# Nanobody swaps against a DUF503 protein

The target is a DUF503 domain-containing protein from an Acidimicrobiia bacterium.

Target sequence: MDARALEVGLRLSNVHSLKAKRSVVRHVITDLHKAFPHIGIAEVDHQDQWQRATLGLALVAQRPGMLDRVTQEITRFLDRRPDVELLSIAAAYLDPEA

Its site combines a helix (P64 to D79), a strand (E85 to A91) and the nearby R4, L6, R11 and Y93.

Starting nanobody: QVQLQESGGGLVQAGGSLRLSCAASERISSLFIMGWFRQGPGKEREFAAAIAHPADRTYYADSVKGRFTISRDNDKNTVYLQMNSLKPDDTAVYYCAASHIVYFNGPDRPENYDYWGQGTQVTVSS

The predicted pose of the binder on its target:
């Protein structure tokens, strides 16, 4: 079993209020859950930035290389959307340091 | 801490080819950006090429576009820079760089790279 944590940075170019930001982010998360029903998703930045959002993703796979494939599919999924711009992706390894 | 080790540099005549390698001490599948910068004699360090995982996007400086190809081999934890049609102006120390974070609007900015190799010399004679 392999796991990966991702932090995904997004820009929301046509958003002019926190209310509008929350709506766009909720739709992105909903669509991600529909397309990738087995990933964990949370918004990890709710600060007063209308045009930015950061999503935390948790991926689990049974086979080597599946994490890379799912990461690529998520990246393409976000890249196709007209309502967000994909700014950054960071890989985080879960290190259970005792 | 990620360690990067370049190899494949050397002396080559103009019009020739070289392939640079950059081996990483960790799995490169978690290095979401890997790239090459170069510094010629008396010049500032400049971007040459980068490859972003997971999007499989490649980026090239205009000065090397069409002549250089960047690629990666996850099984060998290695990124390659194939340099064809070399010119004397390509003479430089070539540095491998990497980060766990890719910024899609700035793959050519050295401040977006956390890990750096020591460099390998490429010399292109007339």
């Amino acid at each position: 079993m392999d796991a990966r944590a991702l932090e995904v940075g997004l820009r929301l170019s046509n958003v002019h209020s926190l209310k509008a930001k929350r709506s766009v982010v909720r739709h992105v998360i909903t669509d991600l859950h529909k397309a990738f029903p087995h990933i964990g998703i949370a918004e990890v930045d709710h600060q007063d930035q209308w045009q930015r959002a950061t999503l935390g993703l948790a991926l689990v796979a049974q086979r080597p290389g599946m994490l890379d494939r799912v990461t690529q599919e998520i990246t393409r999924f976000l890249d196709r959307r007209p309502d967000v711009e994909l700014l950054s992706i960071a890989a985080a390894y879960l290190d259970p340091e005792a | 801490q990620v360690q990067l080790q370049e190899s494949g540099g050397g002396l080559v005549q103009a019009g020739g080819s070289l392939r640079l390698s950059c081996a990483a001490s960790e799995r490169i599948s978690s290095l979401f950006i890997m790239g090459w910068f170069r510094q010629g004699p008396g010049k500032e360090r400049e971007f040459a090429a980068a490859i972003a995982h997971p999007a499989d996007r490649t980026y090239y400086a205009d000065s090397v576009k069409g002549r250089f190809t960047i690629s990666r081999d996850n099984d060998k934890n290695t990124v390659y820079l194939q340099m064809n049609s070399l010119k004397p102006d390509d003479t430089a120390v070539y540095y491998c760089a990497a980060s766990h974070i890719v910024y899609f609007n700035g793959p050519d900015r050295p401040e977006n790279y956390d890990y750096w190799g020591q460099g390998t010399q490429v010399t292109v004679s007339s």

All structures and outcomes here are computed, reflecting predicted interface quality without experimental support. Numbering runs sequentially along each chain, not by an antibody scheme.

The binder's CDR3 pairs its backbone with the target strand, CDR2 meets the helix, and F32 in CDR1 covers a largely nonpolar patch. Each variant is made from and compared with the reference, the best design so far.

## N105R

Binder N105, in CDR3, only grazes target L87. True or false: the N105R variant and the reference are predicted to bind about equally?

False; the variant is predicted to bind better and becomes the reference. R105 rests against target L87 and forms a salt bridge with E85, which probably outweighs repulsion from the target's nearby R11.

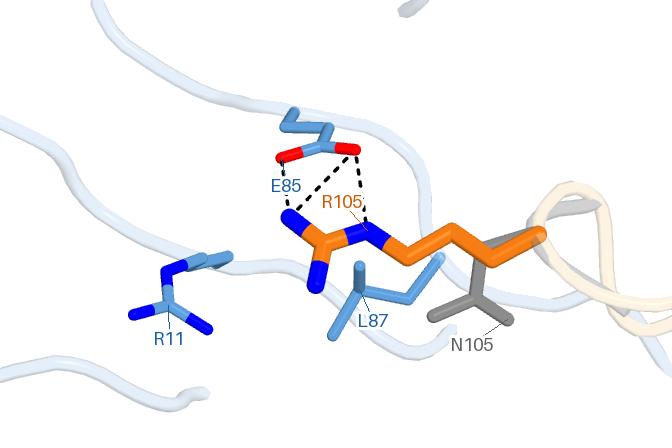
N105R, with the old side chain gray, the new one orange, and target R11, E85 and L87 blue. In every panel, a dashed line is a polar contact in that particular model; only those that persist from model to model count as bonds in the text.

## H53L

Binder H53, in CDR2, touches and hydrogen-bonds to target D68 and has a backbone hydrogen bond to Q72. Might H53L weaken predicted binding?

Yes, greatly, so the reference stays. L53 loses these contacts and merely brushes target I89, while binder P54 meets target Q72. Leucine's side chain cannot hydrogen-bond, but the lost bonds alone may not explain so large a drop.

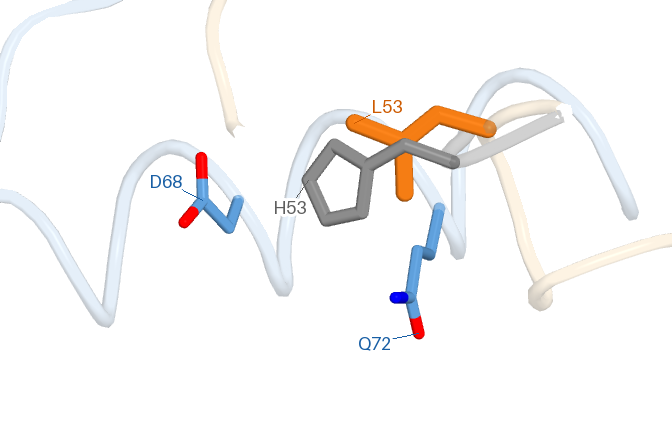
H53L beside target D68 and Q72.

## Y103M+R105Y

In CDR3, Y103 lies against target S88, and R105 engages target E85 and L87. Is Y103M+R105Y predicted to be the better binder?

No, it is predicted to be far worse and is dropped. The variant cannot be placed reliably on the target. Losing the salt bridge may contribute, but the swaps cannot be judged separately.

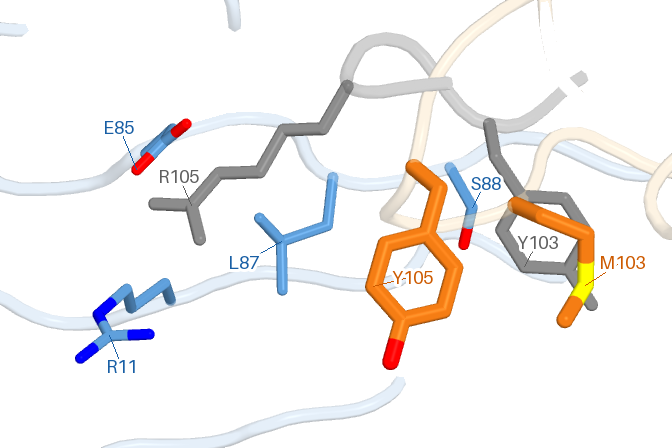
Y103M+R105Y laid onto the reference pose, with target R11, E85, L87 and S88.

## F32S+Y103W

Binder F32 covers target R4, L6 and I89 to A91, while Y103 touches target S88. What is the expected effect of F32S+Y103W?

It is expected to diminish binding, and the reference stands. W103 still meets target S88, but S32 makes no lasting contact. Binder S30 and L31 gain contacts, while H100 loses its backbone bond to target A91 and H53 its packing against target D68. The missing phenyl ring is a plausible cause, though not an isolated one.

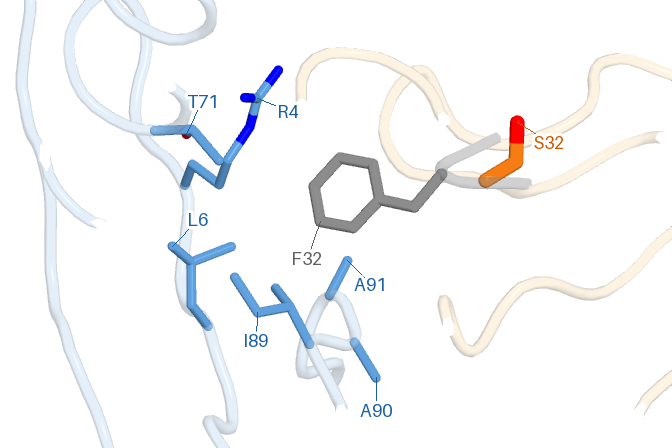
F32S with target R4, L6, T71 and I89 to A91.

## S30A+I101V

S30 in CDR1 skims target A91, and I101 in CDR3 touches target S88 and A90. Is S30A+I101V expected to increase affinity?

No; little change is expected, and the reference stays. A30 remains peripheral and V101 keeps contact with target A90, suggesting that the smaller branched side chain suffices.

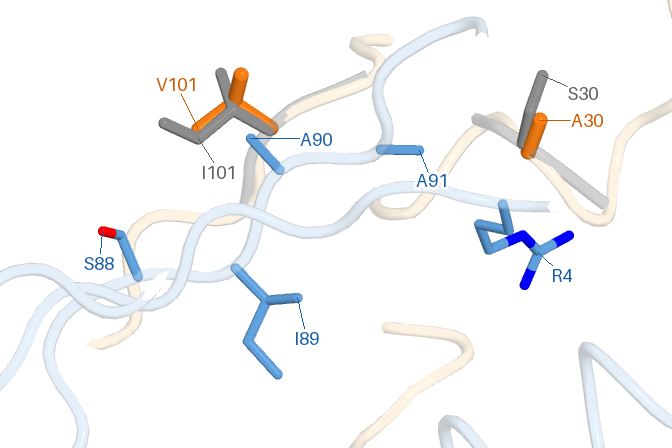
S30A+I101V with target R4 and S88 to A91.

## P54S

Binder P54, in CDR2, sits against target T71 and I89. True or false: P54S leaves predicted binding about equal?

False; predicted binding is far worse, so proline stays. S54 trades that packing for a backbone hydrogen bond to target T75. Proline's ring restricts the backbone and may hold the loop in a useful shape.

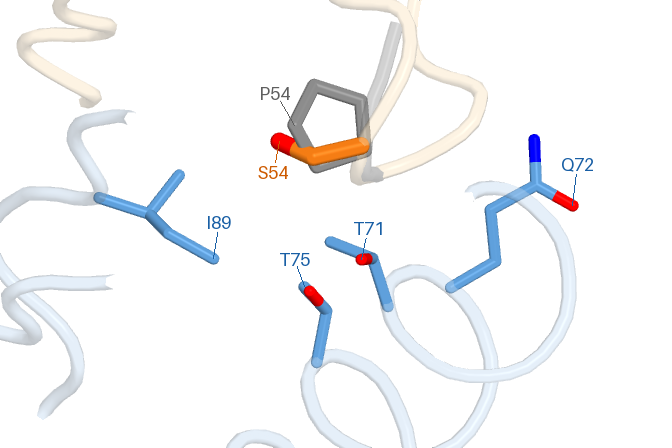
P54S with target T71, Q72, T75 and I89.

## H53I+A55L

In CDR2, H53 bonds to target D68 and Q72, while A55 hardly reaches target T75. Would H53I+A55L make a weaker binder?

Not weaker; it is predicted to be stronger and becomes the reference. L55 lies along target T75, R76 and D79. I53 keeps only the backbone bond to target Q72, and binder V102 loses its packing against target I89. Fuller coverage of the helix may explain the gain, though either swap could contribute.

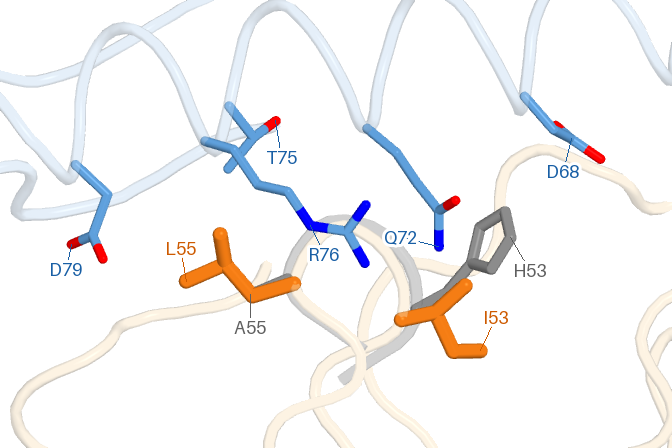
H53I+A55L with target D68, Q72, T75, R76 and D79.

## H100Y+G106E

In CDR3, H100 pairs backbone to backbone with target A91, and G106 has no consistent partner. Is H100Y+G106E predicted to be the better binder?

Yes, it is predicted to be better, and both swaps enter the reference. Y100 keeps the backbone bond, E106 finds no regular contact, and binder I53 loses its bond to target Q72. These contacts do not explain the improvement.

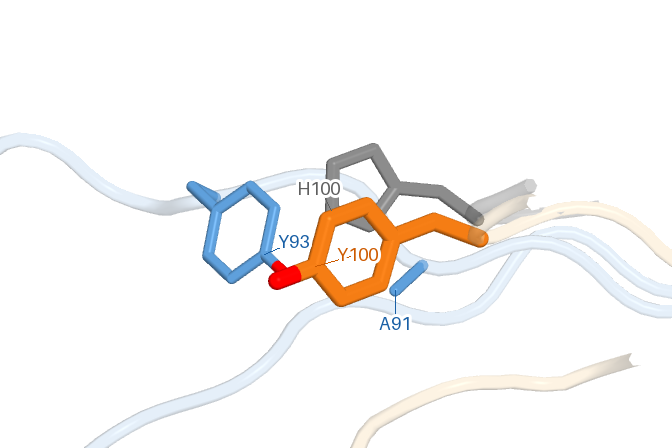
H100Y beside target A91 and Y93.

## L55W+Y100E

Binder L55 covers target T75, R76 and D79, and Y100 pairs with target A91. In short, what should L55W+Y100E do to binding?

It is expected to diminish binding sharply and is discarded. W55 contacts target T71, Q72, T75 and I89, hydrogen-bonding to T75, while E100 loses the backbone pairing. Binder R27 and S29 also lose the hold on target D68 that they have in the reference. The bulky indole may unseat neighbouring loops, although E100 could share responsibility.

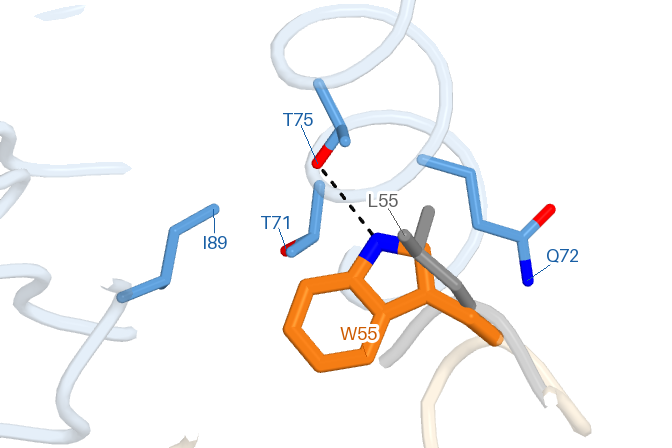
L55W with target T71, Q72, T75 and I89, the reference laid onto the new pose.

## R27S+Y103G

R27 in CDR1 forms a salt bridge with target D68, touches P64 and lies near the target's positively charged R4. Binder Y103 meets target S88. Is R27S+Y103G expected to raise affinity?

No; a large decrease is expected, and the reference stays. No dependable bound arrangement emerges. A lost charge pair and a more flexible CDR3 are both possible causes.

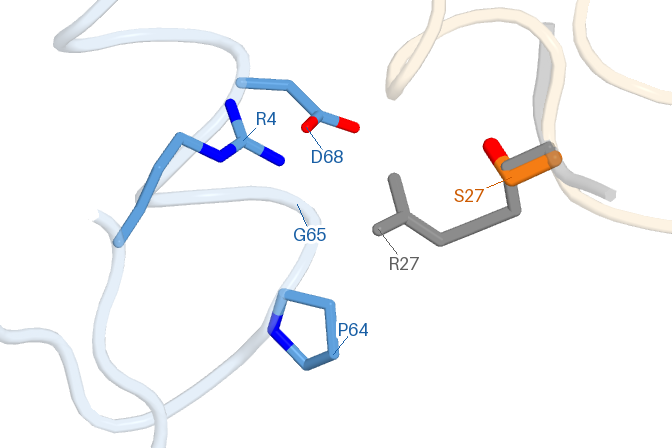
R27S laid onto the reference pose, with target R4, P64, G65 and D68.

## F32Y+P54G

Binder F32 now nestles among target L6, T71 and I89 to A91, and P54 touches target T75. True or false: F32Y+P54G and the reference bind about equally in prediction?

False; the variant is predicted to bind worse and is set aside. Y32 loses target L6, and G54 exchanges packing for a backbone hydrogen bond to target R76. The added hydroxyl may suit the nonpolar patch poorly, or glycine may loosen CDR2.

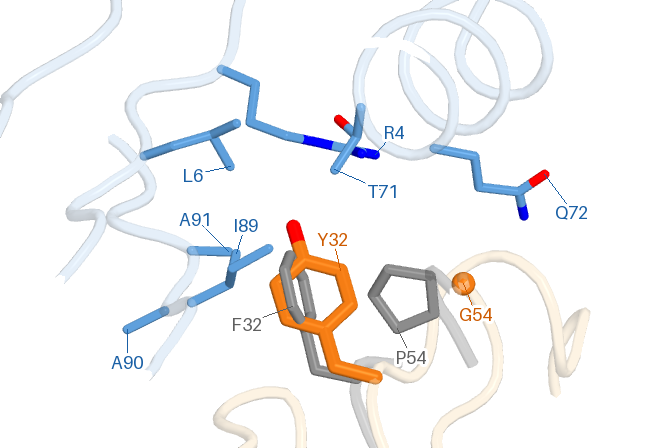
F32Y+P54G with target R4, L6, T71, Q72 and I89 to A91.

## L55V+I101T

Binder L55 rests on target T75, R76 and D79, and I101 on target A90. Could L55V+I101T weaken binding?

It is predicted to be about equivalent, so the reference stays. Both new residues keep those contacts, suggesting that smaller branched side chains can serve. Target R76 also gains a backbone hydrogen bond with binder P54 and a salt bridge with binder D56, without evident net benefit.

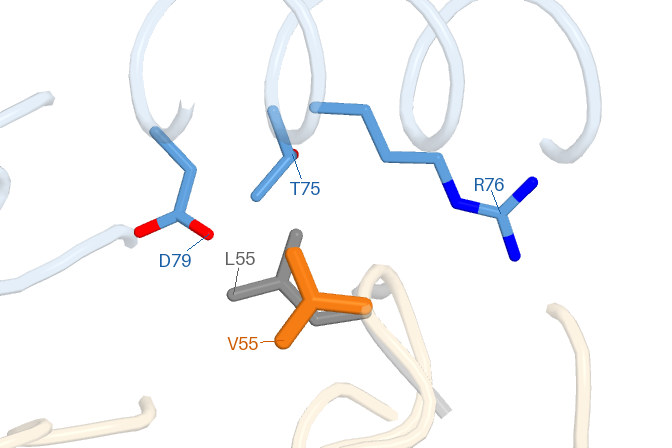
L55V beside target T75, R76 and D79.

## R27S+F32R

In CDR1, R27 engages target P64 and D68, while F32 covers the patch around target L6 and I89. Is R27S+F32R predicted to be the better binder?

No, it is predicted to be far worse and is dropped. S27 disengages, and R32 leaves the patch, its charge close to target R4. Binder S29 loses its hydrogen bond to target D68, though P54 gains contact with target Q72. Lost anchoring and charge repulsion probably combine.

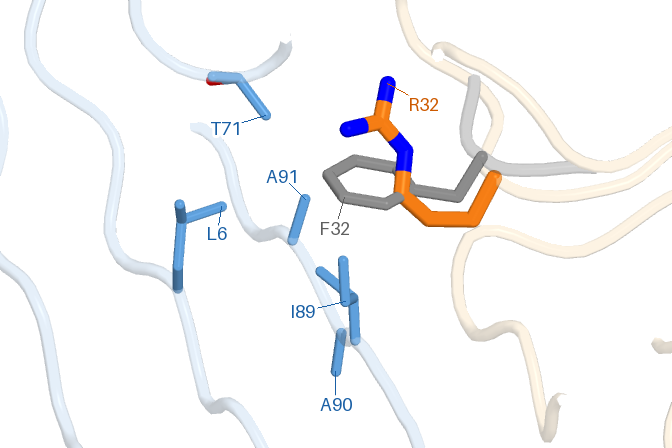
F32R with target L6, T71 and I89 to A91.

## L55G+R105L

Binder L55 covers target T75, R76 and D79, while R105 engages target E85 and L87. What effect is expected from L55G+R105L?

Binding is expected to diminish, so neither swap is kept. G55 offers only a backbone hydrogen bond to target Q72, and L105 retains target L87 without the salt bridge. Binder I53 regains its bond to target Q72 and V102 its packing against target I89, apparently too little to compensate.

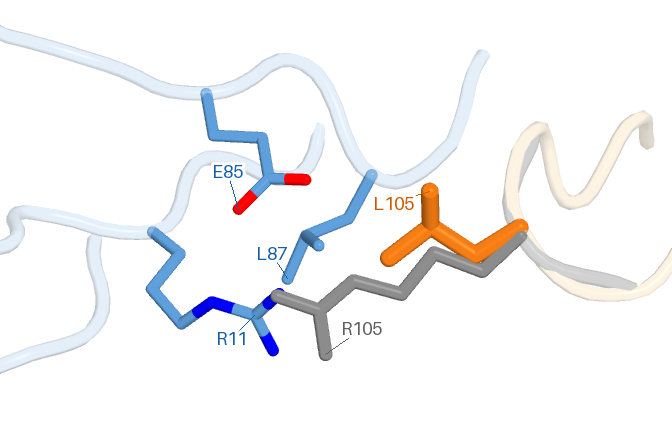
R105L with target R11, E85 and L87.

## Y103H

Binder Y103 leans on target S88. Is Y103H expected to increase affinity?

No; essentially no change is expected, and tyrosine stays. H103 only brushes target L87 and S88, suggesting that close side-chain packing here contributes little.

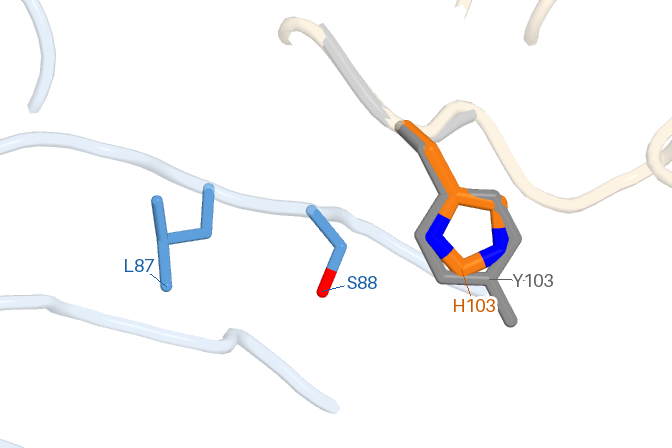
Y103H beside target L87 and S88.

## S30G+Y100G

Binder S30 grazes target R4 and D68, and Y100 pairs with the backbone of target A91. True or false: S30G+Y100G matches the reference in predicted binding?

False; it is predicted to bind worse and is not kept. The binder shifts: G100 loses the pairing, S29 releases target D68, and F32 leaves target L6. G30 stays marginal, while binder L31 and P54 gain contacts. Glycine's flexibility may make the backbone pairing harder to maintain, though the swaps are not separated.

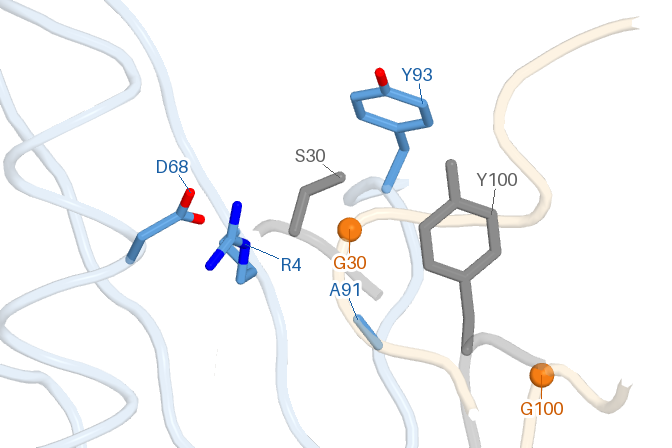
S30G+Y100G with target R4, D68, A91 and Y93.

## S29H+P54L

S29 in CDR1 touches and hydrogen-bonds to target D68, and binder P54 meets target T75. Might S29H+P54L give a weaker binder?

Yes, it is predicted to be weaker, so the reference stays. H29 touches target D68, but the hydrogen bond passes to binder S30. L54 spreads across target T71, Q72, T75 and I89. That broader contact may fail to repay the loss of proline's rigidity or serine's fit.

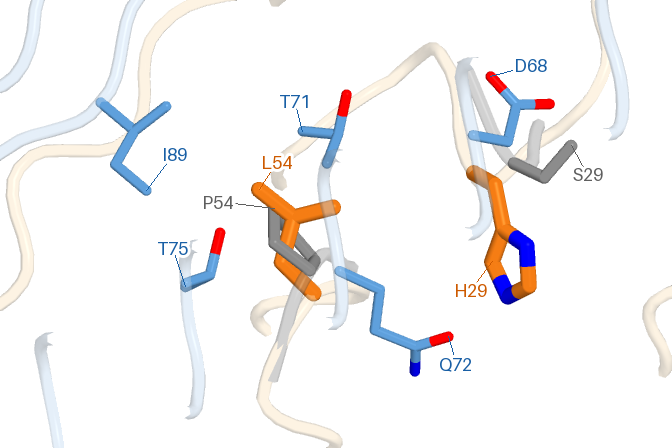
S29H+P54L with target D68, T71, Q72, T75 and I89.

## Y100D+I101V

Binder Y100 pairs with target A91, and I101 touches target A90. Is Y100D+I101V predicted to be the better binder?

No, it is predicted to be comparable, and the reference stands. D100 and V101 preserve both contacts, suggesting that backbone pairing matters more at binder position 100 than an aromatic ring does.

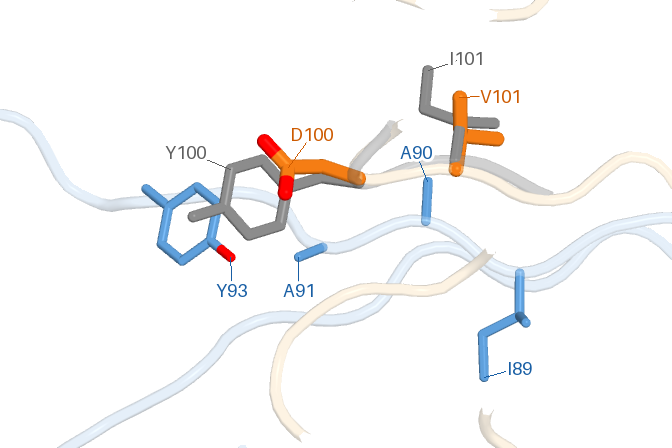
Y100D+I101V with target I89, A90, A91 and Y93.

## What the target wants

The best design carries N105R, H53I+A55L and H100Y+G106E. It has a confidently modelled interface and is predicted to bind far better than the start.

Final nanobody: QVQLQESGGGLVQAGGSLRLSCAASERISSLFIMGWFRQGPGKEREFAAAIAIPLDRTYYADSVKGRFTISRDNDKNTVYLQMNSLKPDDTAVYYCAASYIVYFREPDRPENYDYWGQGTQVTVSS

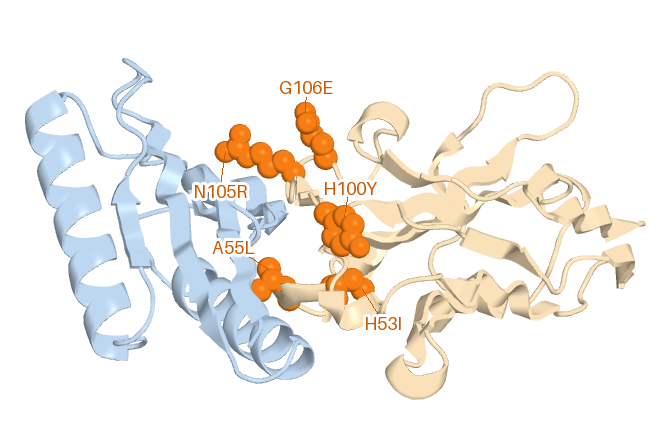
The final complex, with the target pale blue, the binder pale orange, and side chains that differ from the start as orange spheres.

The predictions favor a CDR3 whose backbone at positions 100, 102 and 104 pairs with target A91, I89 and L87. Binder V102 and F104 are never swapped, so their side-chain preferences remain open. Tyrosine or aspartate fits at 100, a branched residue at 101, and tyrosine or histidine at 103. Arginine at 105, facing target E85, is the only gain traced to a single swap.

Elsewhere on the binder, they favor phenylalanine at 32 over the nonpolar patch, R27 and S29 facing target D68, and proline at 54. Along the helix, leucine or valine at 55 works alongside I53.

They disfavor P54S, and H53L in the setting tested. With less certainty, because the swaps come in pairs, they also disfavor polar or charged residues at 32, serine at 27, tryptophan at 55, glutamate at 100, losing the charge at 105, and glycine at 54, 55, 100 or 103.